# A nanobody interface on a RelE/ParE family toxin

## The starting interface

The starting design was a nanobody (VHH) set against a helix and a neighbouring strand of its target, a type II toxin-antitoxin system RelE/ParE family toxin from Bacillota. All structures and binding effects described here were computed, and none was measured.

Target sequence: MMDTFSVVFYETLSGDKPAKVFLNELSDKQRAKTIRDLKILELYGNRLREPQSKYLEEGIYELRTKQGSNISSILYFFFVGKCIVLTNGFVKKSMKTPKDAITLAVKYKKDYIERYR

Starting nanobody: QVQLVESGGGLVQAGGSLRLSCAASRSISGISLMGWYRQAPGKQRELVADILRSGFTVYADSVKGRFTIARDNAKNTAYLQMNSLKPEDTAVYYCNAIQMDGRIEELWGQGTQVTVSS

Residues are numbered sequentially along each chain, not by an antibody scheme.

The binder's CDR2 covered one end of the helix. Its S54 hydrogen-bonded to target D28, L52 and F56 lay against target D28 and A32, F56 also reached target K29, and D50 formed a salt bridge with target R36. Further along, binder L33 in CDR1 and I98 in CDR3 met target I35, while binder Y37, I98 and E106 surrounded target K39.

CDR3 also ran beside the strand, where binder G102 and I104 made backbone hydrogen bonds to target F9 and V7, respectively. The side chains of binder M100 and I104 covered a hydrophobic patch made of target V7, F9, L23, I35 and L38.

## CDR2 and the flank of CDR3

The first variant, S54Y in CDR2, was a far poorer predicted binder than the starting design. Serine had hydrogen-bonded to target D28, whereas the tyrosine variant could not be placed reliably on the target. A large ring may be unable to stand in for a short hydroxyl side chain here, although there were no dependable new contacts to confirm this.

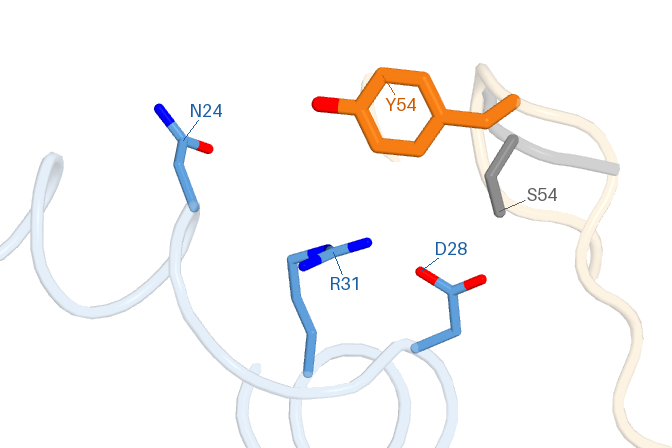
Binder edit S54Y with target N24, D28 and R31, showing the old side chain in gray, the new one in orange and target residues in blue. Throughout, dashed lines are the polar contacts of just the one model drawn; the text counts only contacts that most of the models share.

E105Y, in CDR3, left predicted binding about the same, and the starting design was retained. The glutamate had only grazed target E42, and the tyrosine found no lasting contact. Removing a negative charge near another acid might have been expected to help, but this position apparently lay too far toward the margin to matter much.

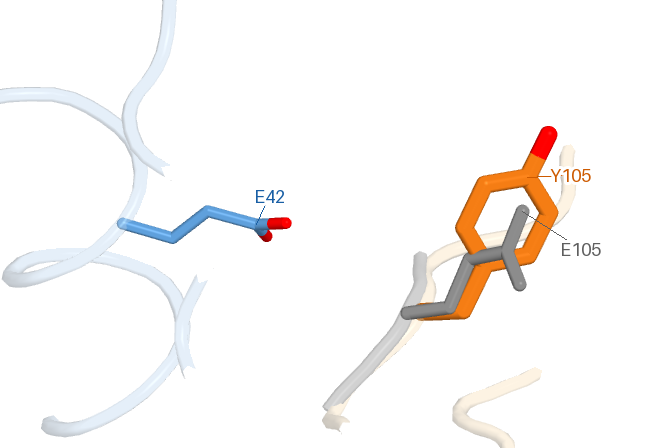
Binder edit E105Y, shown with target E42.

Combining S54K in CDR2 with R103V in CDR3 produced a much poorer predicted binder. S54 had bonded to target D28 and R103 had rested against target V8, but the variant had no trustworthy binding arrangement. The two effects could not be separated, although the result for S54Y made loss of the serine a plausible contributor.

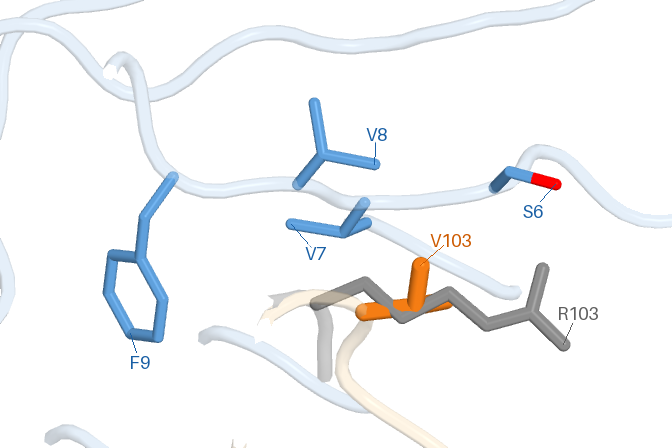
Binder edit R103V beside target S6, V7, V8 and F9.

R53D, in CDR2, gave a far better predicted binder and became the best design so far. The arginine had made no stable contact with the target. Aspartate formed a salt bridge with target R31, and the adjacent binder L52 gained contact with R31 as well. Reversing the charge probably turned an unfavorable neighbour of that arginine into a partner. Subsequent variants were built with D53 in place.

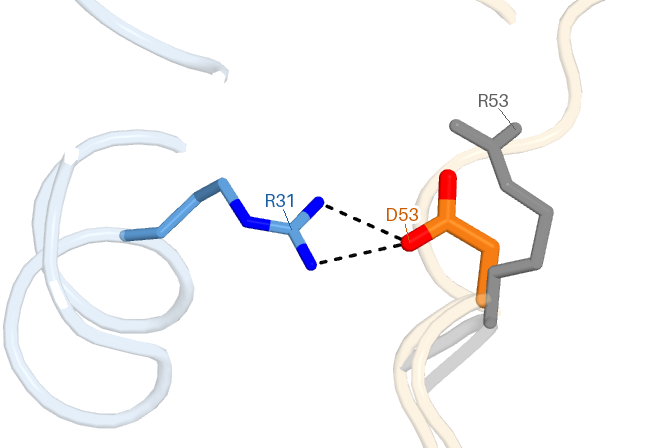
Binder edit R53D, shown with target R31.

## Side chains along the target helix

The variant with S32G in CDR1 and I98F in CDR3 was a poorer predicted binder than the best design so far and was set aside. Glycine lost the serine's faint contact with target I35. Phenylalanine kept the isoleucine's contacts with target I35 and K39 and added L38, so reaching more of the helix did not ensure a gain. The ring may have fitted awkwardly, or glycine may have loosened CDR1.

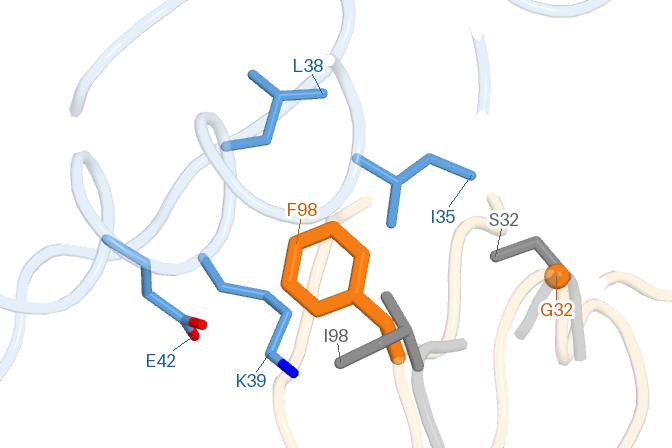
Binder edits I98F and S32G with target I35, L38, K39 and E42.

With F56Y in CDR2, the nanobody was neither a better nor a poorer predicted binder, and F56 stayed. In the best design so far, the phenylalanine lay against target D28 and K29. Tyrosine covered both and also touched A32. The shared aromatic ring seemed to do the work, with little contribution from the hydroxyl.

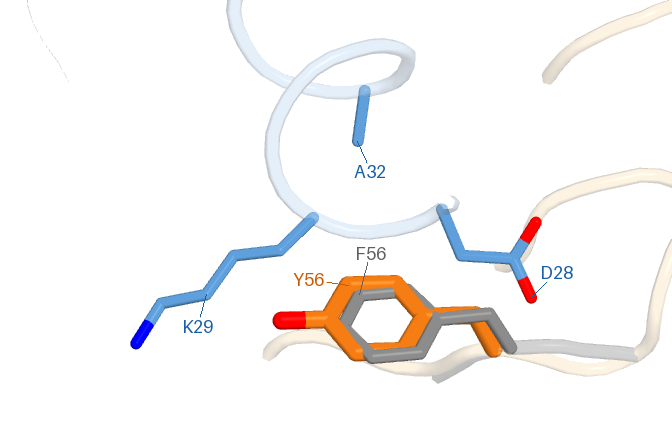
Binder edit F56Y beside target D28, K29 and A32.

F56W gave a comparable predicted binder and was not kept. Tryptophan likewise added target A32 to the contacts with D28 and K29, while binder M100 lost its contact with target L23. The tolerance of all three aromatic residues suggested an open surface that accepted a ring without selecting for its size.

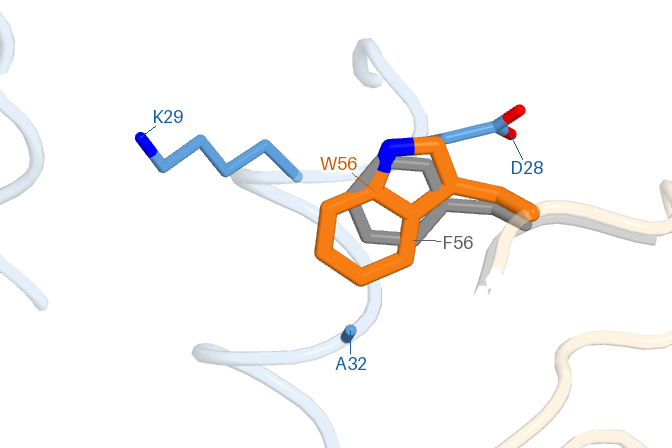
Binder edit F56W beside target D28, K29 and A32.

Shortening a CDR3 side chain through I98V made no appreciable difference to predicted binding, so I98 remained. Valine met target I35 and K39 just as isoleucine had. Both residues are β-branched and hydrophobic, and isoleucine's extra carbon appeared dispensable against this part of the helix.

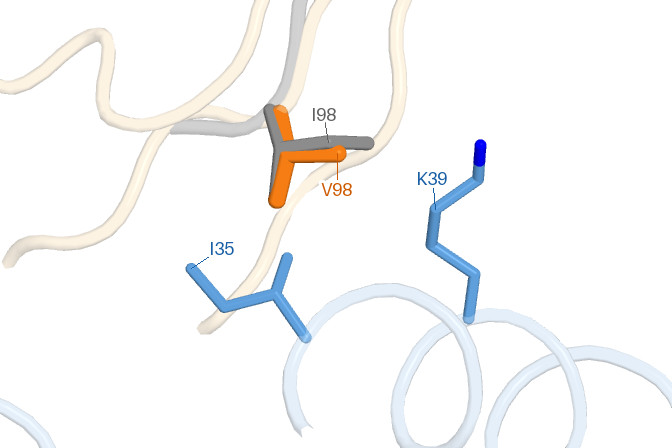
Binder edit I98V with target I35 and K39.

L52M in CDR2, together with E105S in CDR3, made a poorer predicted binder. Leucine had contacted target D28, R31 and A32, but methionine kept only the latter two, and binder L33 lost its contact with target I35. Serine gave up the glutamate's marginal contact with target E42. Because position 105 had tolerated tyrosine, a less snug fit of the flexible methionine was the likelier cause, though neither edit was tried alone.

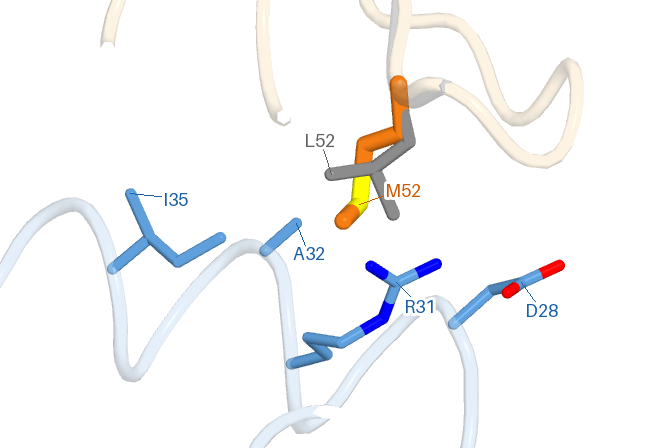
Binder edit L52M with target D28, R31, A32 and I35.

## Around target D28 and R31

The CDR2 edit S54H yielded a far poorer predicted binder than the best design so far, which still carried only R53D. The serine's hydrogen bond to target D28 disappeared, and histidine merely brushed D28 and R31. Histidine can donate a hydrogen bond, but its bulkier ring presumably could not put a donor where the serine hydroxyl had been.

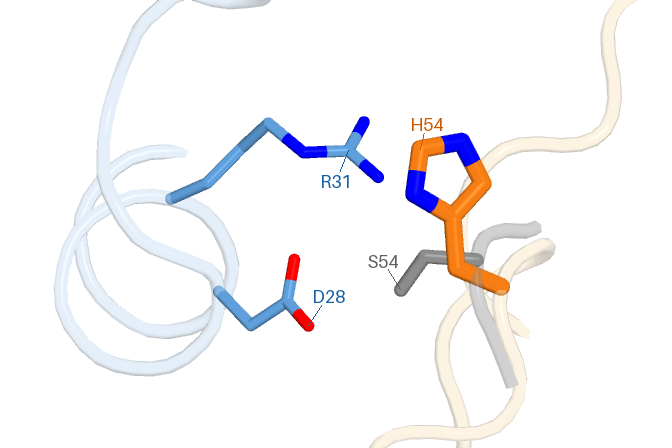
Binder edit S54H beside target D28 and R31.

S54E was a much poorer predicted binder as well. Glutamate made a salt bridge with target R31, but it replaced the hydrogen bond to target D28 with a negative charge close to that acid. Repulsion probably added to a more general problem: every replacement tried at position 54 was larger than serine, and none was seen to reproduce its bond.

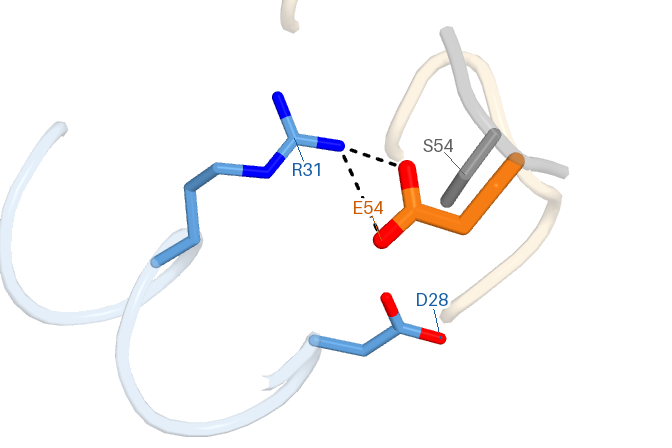
Binder edit S54E beside target D28 and R31.

Trimming another CDR2 side chain with L52A resulted in a far poorer predicted binder. Leucine had spanned target D28, R31 and A32, whereas alanine held no consistent contact. New contacts of binder L33 with target R36 and of binder S54 with target D28 did not compensate. The leucine's nonpolar bulk was probably needed to fill the space above the small side chain of A32.

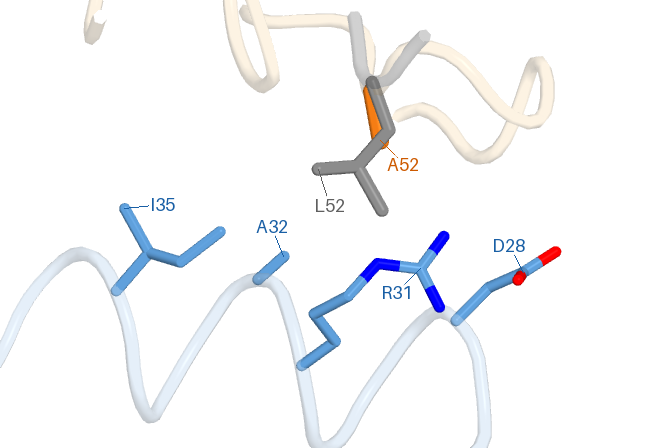
Binder edit L52A with target D28, R31, A32 and I35.

Pairing S32F in CDR1 with D53Y in CDR2 gave a much poorer predicted binder. Serine had skimmed target I35, and phenylalanine made only glancing contact with target N24 and I35. Tyrosine lost the aspartate's salt bridge to target R31 and found no stable substitute. That loss was the likely explanation, given the benefit of R53D, but a cost from F32 could not be excluded.

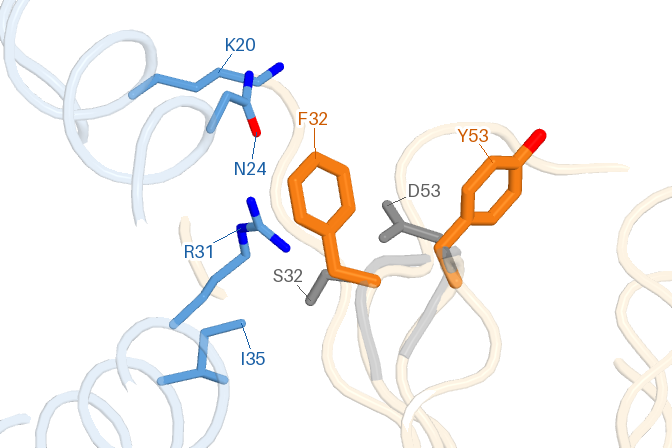
Binder edits S32F and D53Y with target K20, N24, R31 and I35.

## The strand edge and the adjoining helix face

The CDR3 edits M100L and I104L together made a better predicted binder, and both joined D53 in the best design so far. L100 kept the methionine's contacts with target F9 and I35 and its backbone hydrogen bond to target K20, but no longer reached L23. L104 kept the backbone pairing with target V7 and the contacts with V7 and L38, while losing F9. Between them, binder D101 gained a salt bridge to target K20. The leucines may have let the loop settle in a way that favored this charge pair, although this variant alone could not assign credit to either.

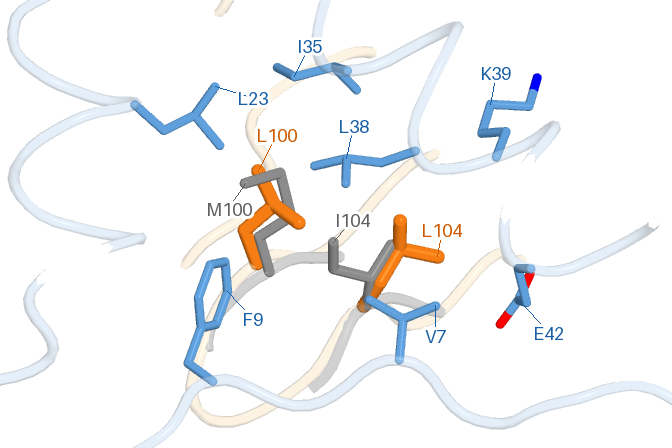
Binder edits I104L and M100L with target V7, F9, L23, I35 and L38.

I98L with L104G, both in CDR3, was a far poorer predicted binder than that new design. I98 had rested on target I35 and K39, and L104 on target V7 and L38. After the edits, no reliable complex emerged. Glycine removes the hydrophobic side chain and frees the backbone, which could have undermined the strand pairing, but the altered branching at position 98 may also have mattered.

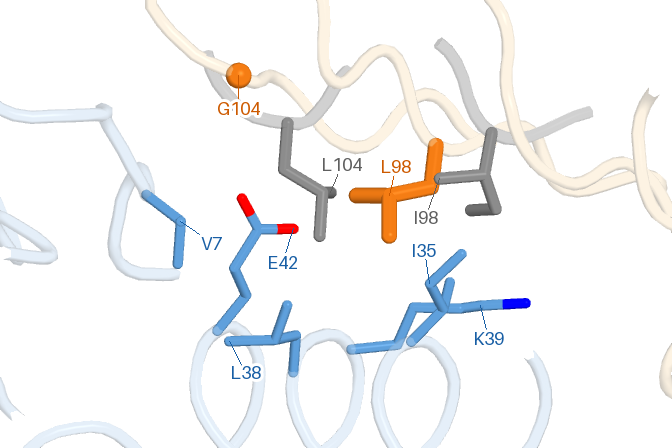
Binder edits L104G and I98L with target V7, I35, L38, K39 and E42.

In CDR2, D50Y and F56E produced a much poorer predicted binder. Tyrosine touched target A32 but gave up the aspartate's salt bridge with target R36. Glutamate replaced a ring that covered target D28, K29 and A32 with an acid lying against the similarly charged D28. The salt bridge from binder D101 to target K20 also vanished. Both edits appeared to worsen the charge match, and their shares of the loss were unresolved.

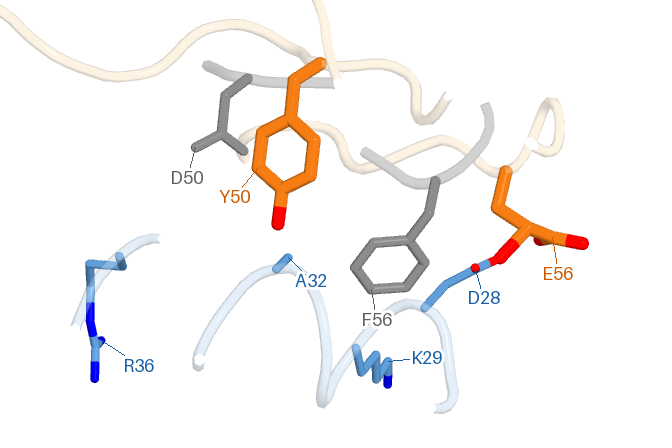
Binder edits F56E and D50Y with target D28, K29, A32 and R36.

L104I, which restored the original CDR3 residue while leaving L100 in place, gave a poorer predicted binder and was not adopted. Isoleucine preserved the backbone bond to target V7 and the contacts with V7 and L38, and it regained F9. However, binder D101 lost both its salt bridge and its backbone hydrogen bond to target K20. This isolated a predicted advantage for leucine at position 104 when L100 was present, possibly through the way it positioned the rest of the loop.

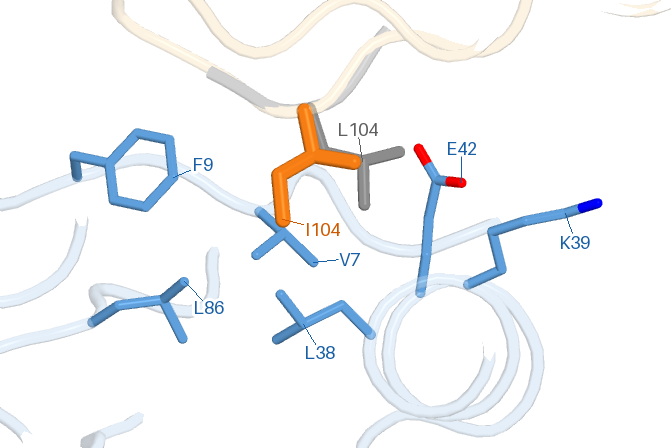
Binder edit L104I with target V7, F9, L38, K39, E42 and L86.

## The whole interface

The best design overall carried R53D, M100L and I104L. It was a far better predicted binder than the starting nanobody, and its interface was modelled with confidence.

Final nanobody: QVQLVESGGGLVQAGGSLRLSCAASRSISGISLMGWYRQAPGKQRELVADILDSGFTVYADSVKGRFTIARDNAKNTAYLQMNSLKPEDTAVYYCNAIQLDGRLEELWGQGTQVTVSS

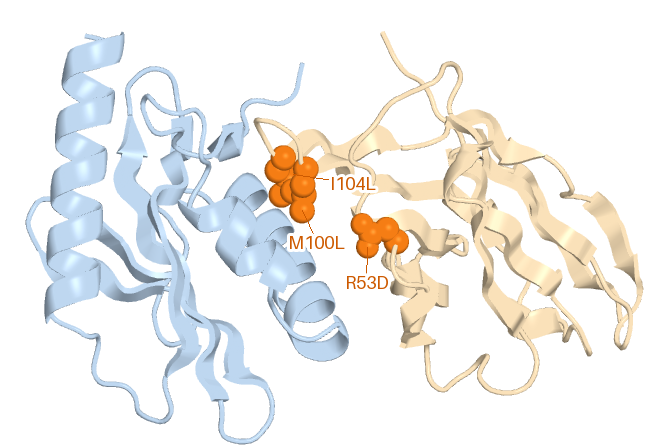
The final complex, with the target in pale blue, the binder in pale orange and the side chains that differ from the start as orange spheres.

## What the target favors in a binder

Along the helix, the predictions favored a CDR2 matched to the target in both charge and size. That meant aspartate at binder position 53 for target R31, a small hydrogen-bonding serine at 54 for target D28, and leucine at 52 over target D28, R31 and A32. Phenylalanine, tyrosine and tryptophan served about equally at 56. Binder D50 paired with target R36, although its importance was tested only alongside another edit.

In CDR3, the predictions favored aliphatic side chains: isoleucine or valine at 98 against target I35 and K39, and leucine at 104 against target V7 and L38. Leucine at 100 accompanied these, with its own contribution unresolved. The preferred loop kept its backbone pairing with target V7 and F9 and let binder D101 engage target K20. Position 105 appeared to contribute little, and the contacts made by binder L33, Y37 and E106 were not tested by edits of their own.

The predictions argued against enlarging binder S54 or cutting L52 down to alanine. With less certainty, since the edits came in pairs, they also argued against removing the acids at 50 and 53, placing an acid at 56 beside target D28, or putting glycine at 104. An added contact was no guarantee of better predicted binding, particularly when an existing hydrogen bond or salt bridge was lost in exchange.